# Side-chain replacements in a minibinder against an IrrE N-terminal-like domain

The most distinctive residue of this site is a glutamate that shares a helix with two nearby histidines, an arrangement familiar from zinc peptidases. The target is an IrrE N-terminal-like domain-containing protein from Bacillota.

Target sequence: MHLNKYWILEEIEKLFVEFGSDAINPYKIIKYSDIDLIETNLGNKTLGQTIHNRRCYVILINQNLSYSMKRFVLWHEIAHVRLHKGISTAAFRANNLNRMIYGIEAEANTFAIEMLTRTIDKQNLSYMSQFQIIEYLGLPHTLEHFVLQH

Starting 72-residue binder: SKKVEEIDKITKKIASKSVTREEVIEGSKQLADIVPGSEELIYALVEIAKKKQLADVSFFMPDGSRIAMRKN

The predicted pose of the binder on its target:
């Protein structure tokens, strides 16, 4: 399915309207969203885990991740909370089939990278390629395709 | 298998109406230690979650993919 970058950008704007300058800090957004964040050893098999039930919303993040990767994973999970909470997952749950998953994950990656990009000085950002942005953020180059162009 | 039985036990606990916040967190950590290690165990969790109408559970994998079960 097509990535709707305008929907992503609209949600990011809502975050900054709602939380002001605090929106740049994913740890504050987690706290304001009443989400329990636990940094713990998840080995080398998962970056993070989310459980949501009637009692609480829990995000586990792998403590072994670099500073930059922790922030990417946090923003990725926040994206699911903000963008995908109201999306019906009936087909996703019924079939375990994966086209919707890939689209949803691409949206979450795009959201996360854009939030991180907004930590870069606008003067410097205007001269940077997608490759340079990902390198500057300290992230794997497999993520450079998710950098939005402005 | 013993790991499938363990997953079933943990998910029952997390699904309980009397579950505490601490029990959800501990159960979540136990699942994170077991489930991502095998496709078999990932699918076992999905099947167990379907039958019990459990909480939404998901894992963000190192290859950038997500394994998820979400209740509508």
């Amino acid at each position: 399915m097509h990535l709707n970058k305008y929907w992503i950008l609209e949600e990011i704007e809502k975050l900054f309207v709602e939380f002001g300058s605090d929106a740049i800090n994913p740890y504050k957004i987690i706290k304001y969203s009443d989400i329990d964040l636990i940094e713990t050893n998840l080995g080398n098999k998962t970056l993070g885990q989310t459980i949501h039930n009637r009692r609480c919303y829990v995000i586990l993040i792998n403590q072994n991740l670099s500073y930059s990767m922790k922030r990417f994973v946090l923003w990725h999970e926040i994206a699911h909370v903000r963008l995908h909470k109201g999306i019906s997952t009936a087909a996703f749950r019924a079939n375990n089939l994966n086209r919707m998953i890939y689209g949803i994950e691409a949206e979450a990656n795009t959201f996360a990278i854009e939030m991180l990009t907004r930590t870069i000085d606008k003067q410097n950002l205007s001269y940077m390629s997608q490759f340079q942005i990902i390198e500057y953020l300290g992230l794997p180059h497999t993520l450079e395709h998710f950098v939005l162009q402005h | 298998s013993k790991k499938v039985e363990e997953i079933d036990k943990i998910t029952k606990k997390i699904a309980s109406k009397s579950v505490t916040r601490e029990e959800v967190i501990e159960g979540s950590k136990q699942l994170a230690d077991i489930v991502p290690g095998s496709e078999e165990l990932i699918y076992a969790l999905v099947e167990i979650a379907k039958k019990k109408q459990l909480a939404d559970v998901s894992f963000f994998m190192p290859d950038g993919s997500r394994i998820a079960m979400r209740k509508n």

Nothing was measured in a lab: the structures were predicted, and every effect was judged from the computed interface.

The binder's first strand paired with the target strand running from Leu47 to His52. From its second strand, Arg66 formed salt bridges with that target glutamate, Glu77, and with Glu105, and hydrogen-bonded to target His76 and His80. Each round was compared with the parent sequence, meaning the best design up to that point. All replacements were in the binder.

## Round 1: A32M

Binder Ala32, in helix 2, grazed target Leu42, Gln49 and Leu60. With methionine there, predicted affinity fell sharply. No reliable pose emerged, suggesting too little room for a long side chain.

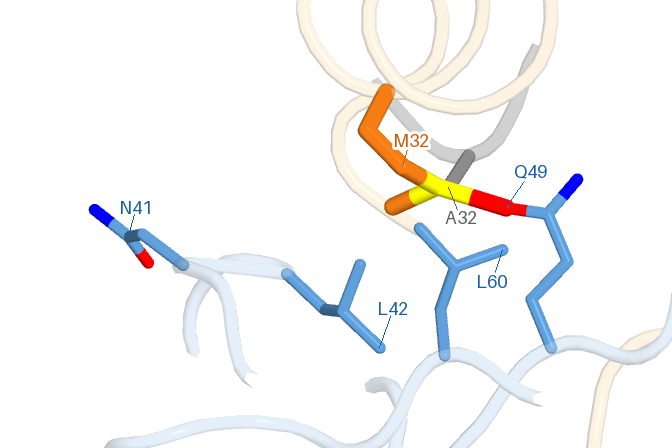
A32M near target Asn41, Leu42, Gln49 and Leu60, with the old side chain gray, the new one orange and target residues blue. The close-ups each come from a single predicted structure, whose polar contacts are dashed; the text goes by what most predictions agree on, which may be fewer bonds.

## Round 2: F60N+A68I

In strand 1, Phe60 paired its backbone with target Leu47 and Gly48 and lay against Phe72, Val73 and His76. Ala68, in strand 2, brushed target Phe92. The pair was computed to be highly unfavorable, leaving the binder's placement uncertain. Losing an aromatic ring from a largely hydrophobic patch was the likelier cause, though neither replacement was tested alone.

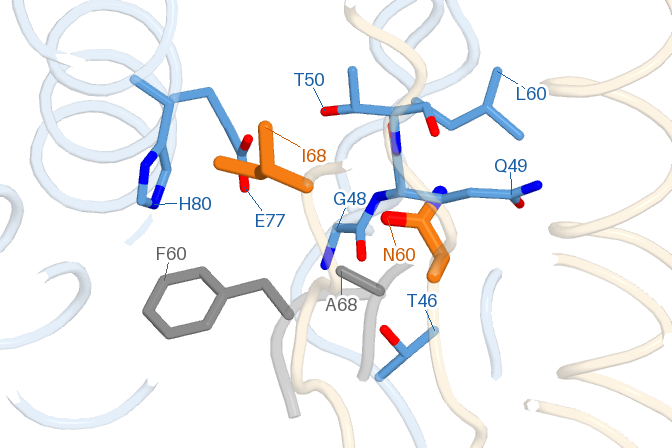
F60N+A68I overlaid on the parent pose, with target Gly48, Gln49, Glu77 and His80.

## Round 3: V19H+S58K

Loop residue Val19 made a backbone hydrogen bond with target Arg55, while Ser58 in strand 1 paired with target Thr50. The modelled interface deteriorated severely, and no dependable complex was predicted. Lysine may have crowded the paired strands, but histidine could also have contributed.

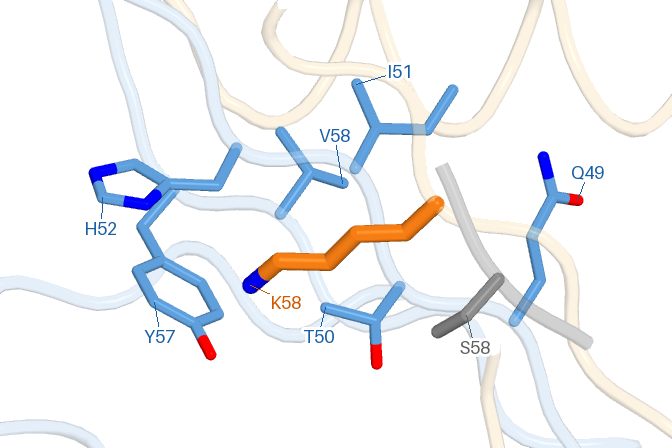
S58K overlaid on the parent pose, with target Thr50, Ile51, His52 and Tyr57.

## Round 4: F59S

Phe59, in strand 1, rested against target Gln49. Predicted affinity decreased greatly with serine, and the pose became uncertain. The ring probably supplied packing that a small polar group could not, perhaps within the binder too.

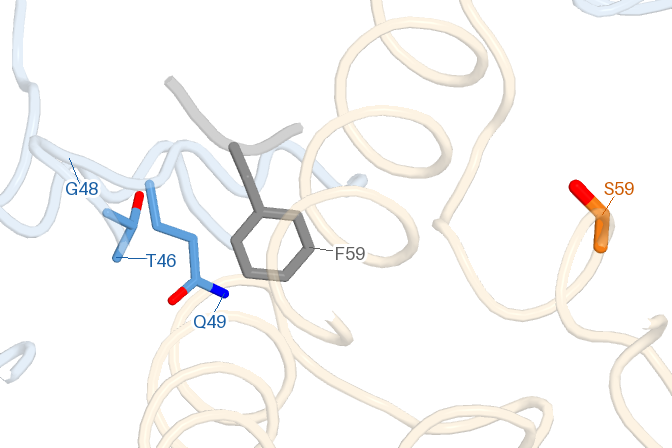
F59S overlaid on the parent pose, with target Thr46, Gly48 and Gln49.

## Round 5: R70Q

Arg70, in strand 2, leaned on target Thr89. Glutamine left predicted affinity essentially unchanged and was not kept. It only skimmed target Phe92 and Arg93, so the positive charge seemed dispensable.

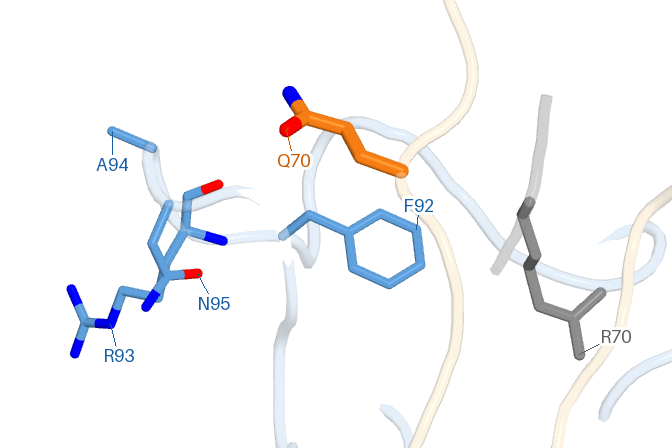
R70Q with the old binder overlaid on the new pose, near target Phe92, Arg93, Ala94 and Asn95.

## Round 6: D56E+P62W

Asp56 in strand 1 paired with the backbone of target His52, and loop residue Pro62 touched target Lys45 and Leu47. The modelled interface improved, and this variant became the parent sequence.

Glu56 kept the pairing, added a hydrogen bond to target His52 and reached Ser88. Trp62 lay against target Lys45 and bonded to its backbone, while binder Met61 also met Lys45. Glutamate's longer reach could have helped, as could the backbone NH that proline lacks.

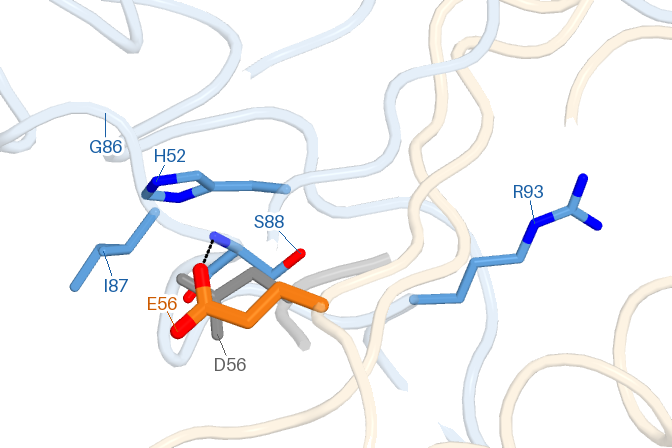
D56E beside target His52, Ile87 and Ser88.

## Round 7: P36I

Pro36, in the loop after helix 2, contacted target Leu42. Predicted affinity rose substantially, and P36I joined the parent sequence. Isoleucine spread across target Asn41, Leu42 and Gly43. Among other shifts, binder Val46 met target Ala91 and binder Leu54 met target Asn53. The branched hydrocarbon probably covered the target loop better, and removing proline may have let the binder settle.

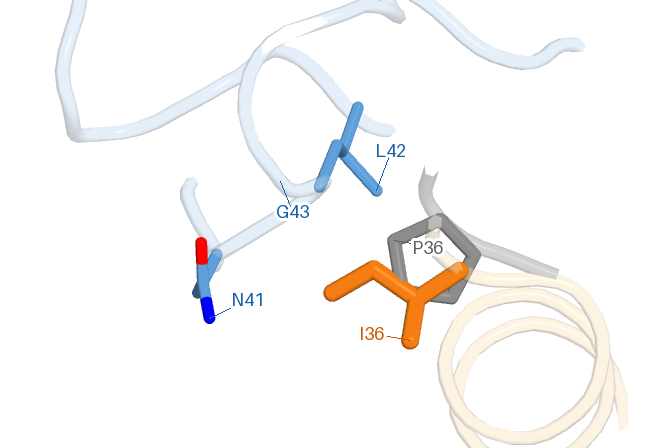
P36I beside target Asn41, Leu42 and Gly43.

## Round 8: V19E+E39D

Val19 had its backbone bond with target Arg55, and Glu39 in helix 3 formed a salt bridge with target Arg93. The pair was computed to be neutral, so the parent sequence stayed. Both interactions survived, presumably because one used the backbone and aspartate preserved the charge for the other.

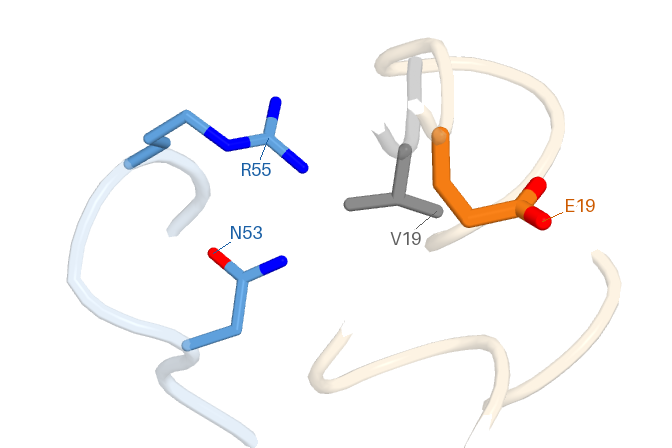
V19E near target Asn53 and Arg55.

## Round 9: L31S+A32L

In helix 2, Leu31 lightly touched target Gln49 and Ile51, while Ala32 faced target Leu42, Gln49 and Leu60. Predicted affinity fell steeply, with no trustworthy pose. Bulk at position 32 was again a plausible cause, although losing Leu31 might also have loosened the binder's fold.

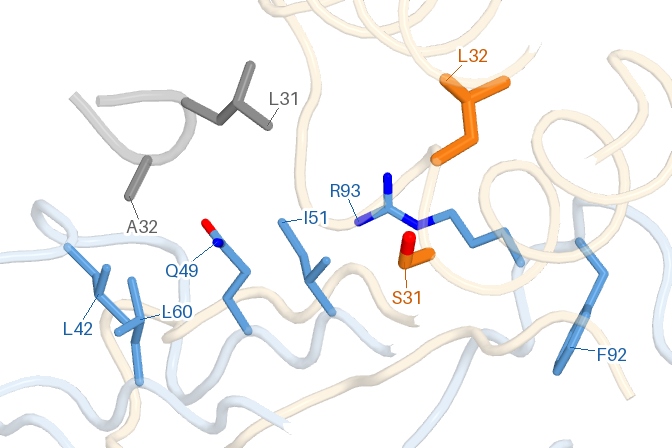
L31S+A32L overlaid on the parent pose, with target Leu42, Gln49, Ile51 and Leu60.

## Round 10: L54M+W62P

These loop residues flanked strand 1, with Leu54 against target Asn53 and Trp62 bonded to target Lys45. The combination was computed to be unfavorable. The binder shifted, Met54 met target Ile51, and binder Glu39 lost its salt bridge. Pro62 touched target Lys45 and Leu47 without the backbone bond, which fitted a role for that bond but did not isolate it.

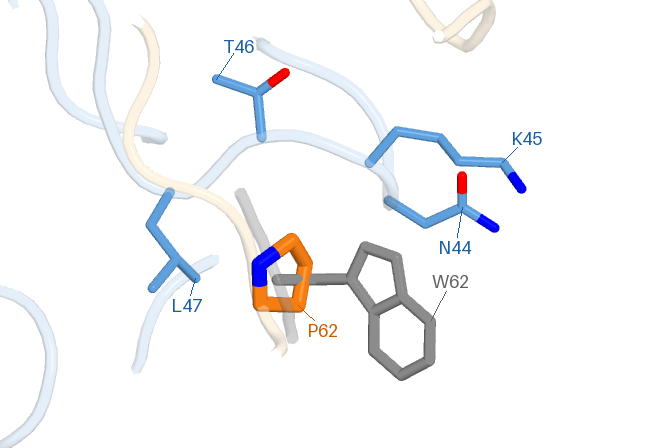
W62P beside target Asn44, Lys45, Thr46 and Leu47.

## Round 11: A32G

The methyl of Ala32 sat just within reach of target Leu42, Gln49 and Leu60. Removing it left predicted affinity level, and alanine was retained. Glycine made a backbone hydrogen bond with target Gln49. Taken with the methionine and leucine variants, this suggested that small size mattered most here.

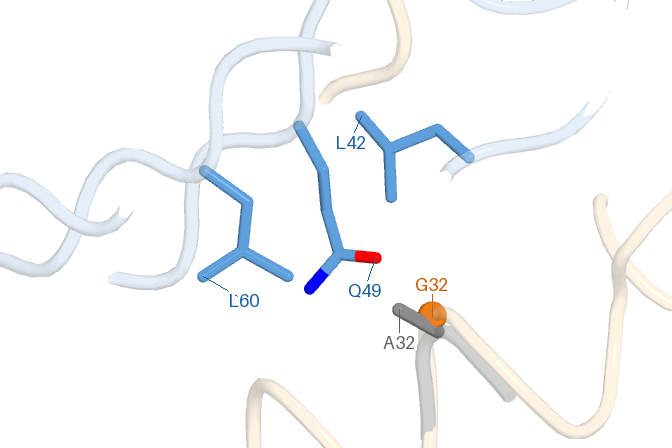
A32G near target Leu42, Gln49 and Leu60.

## Round 12: A55T+D63I

Ala55 in strand 1 paired with target His52 and nestled against it and Arg54. Loop residue Asp63 formed a salt bridge with target Arg93. A large decrease in predicted affinity followed, and the binder could not be placed reliably. Crowding by threonine, loss of the charge, or both could have been responsible.

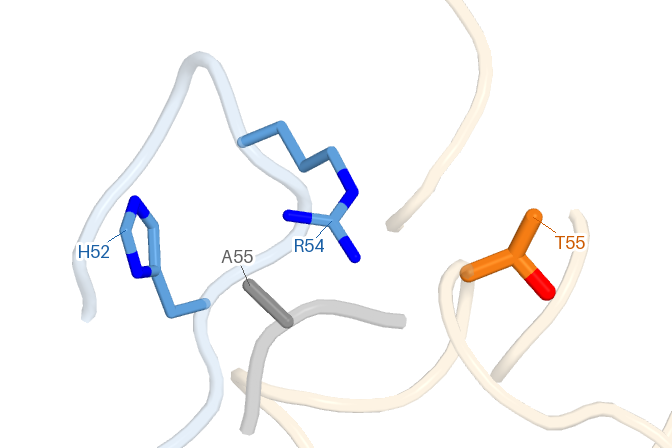
A55T overlaid on the parent pose, with target His52 and Arg54.

## Round 13: I25K+A68L

Ile25 in helix 2 lay against target Asp36 and Ile38, and Ala68 paired with the backbone of target Ala91. The modelled interface held steady, and neither replacement was kept. Lys25 touched the same partners, probably through its aliphatic stem, while Leu68 contacted target Thr89 and Phe92.

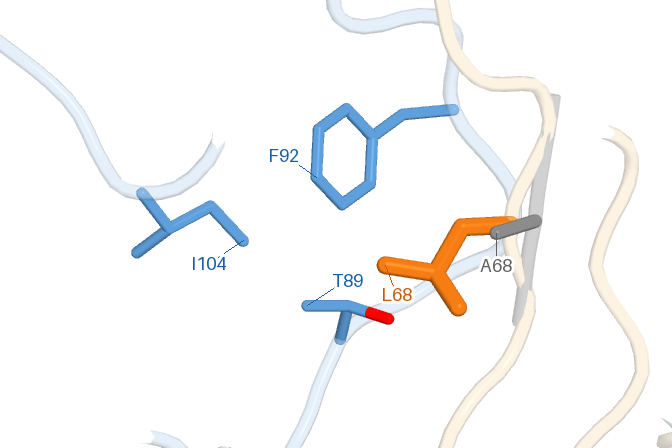
A68L near target Thr89, Phe92 and Ile104.

## Round 14: E39V+V57L

Glu39 had its salt bridge with target Arg93, and Val57 in strand 1 grazed target Thr50 and Ile51. Predicted affinity hardly moved, leaving the parent sequence in place. Val39 lost the bridge, while Leu57 settled against target Ile51. Either both effects were small or they cancelled.

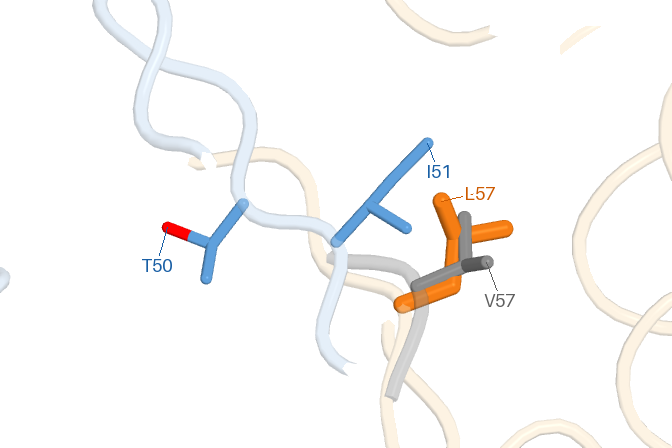
V57L beside target Thr50 and Ile51.

## Round 15: R21F

Arg21 in helix 2 formed salt bridges with target Asp34 and Asp36 and touched Cys56. Phenylalanine was computed to make little difference and was not adopted. Its ring covered target Asp36 and Cys56, so packing may have compensated for the lost charge pairs.

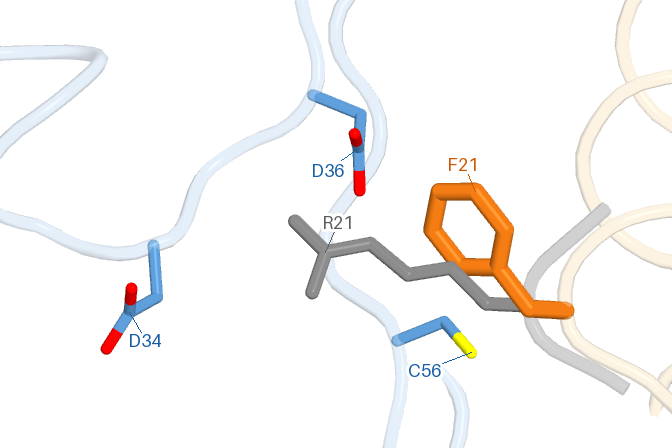
R21F near target Asp34, Asp36 and Cys56.

## Round 16: R21I+E56I

Arg21 held those same salt bridges, while Glu56 paired with target His52, touched Thr50 and hydrogen-bonded to Tyr57. The modelled interface deteriorated markedly. Ile21 retained only target Cys56. Ile56 kept the backbone pairing and touched target Ser88, but lost the Tyr57 bond. Since position 21 had already tolerated losing its charge, E56I was the stronger suspect, though it was never tested alone.

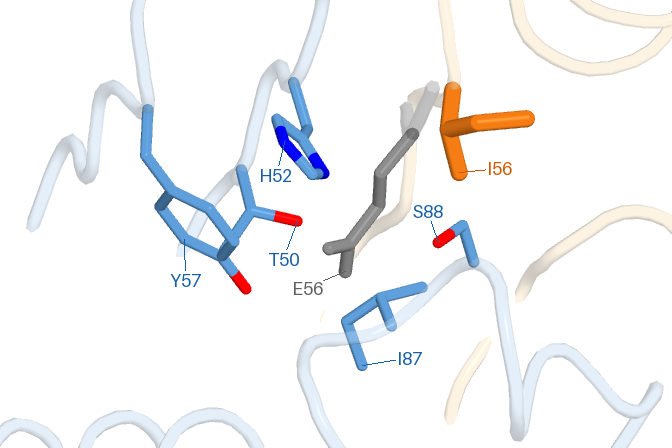
E56I among target Thr50, His52, Tyr57 and Ser88.

## Round 17: I25K

Ile25, against target Asp36 and Ile38, was now replaced on its own. Predicted affinity stayed about the same, and isoleucine remained. Lysine contacted only target Asp36, implying that the Ile38 contact contributed little.

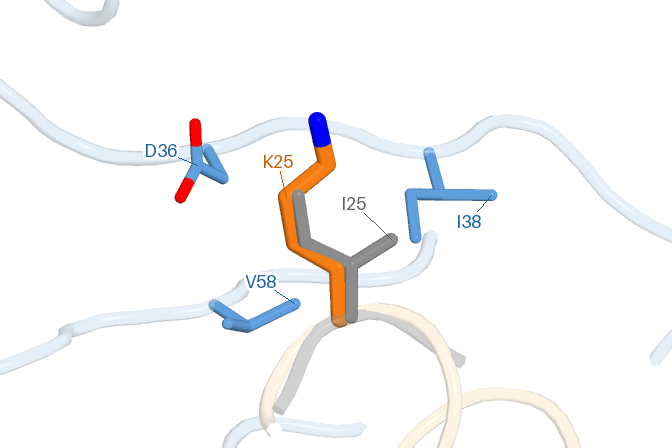
I25K near target Asp36, Ile38 and Val58.

## The best design

The top-ranked variant carried P36I+D56E+P62W, with a confidently modelled interface and far higher predicted affinity than the start.

Final sequence: SKKVEEIDKITKKIASKSVTREEVIEGSKQLADIVIGSEELIYALVEIAKKKQLAEVSFFMWDGSRIAMRKN

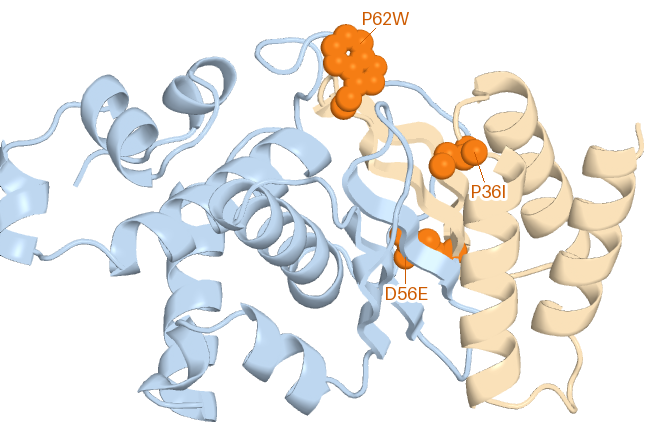
The final complex, with the target pale blue, the binder pale orange and the side chains of P36I+D56E+P62W as orange spheres.

## What this target wants from a binder

The predictions favored a binder strand paired along target Leu47 to His52, with phenylalanine at binder position 59 and probably at 60. The clearest single gain came from isoleucine at 36, covering the target loop around Leu42. Glutamate at 56 and tryptophan at 62 were favored as a pair. Binder Arg66 engaged the target's glutamates and histidines, but its contribution was never tested.

The predictions also favored keeping binder position 32 as small as alanine or glycine and avoiding serine at 59. Paired replacements cast less certain doubt on threonine at 55, isoleucine at 56, lysine at 58, proline at 62 and the loss of Asp63. Positions 19, 21, 25, 39, 57, 68 and 70 each tolerated at least one alternative, without a predicted gain.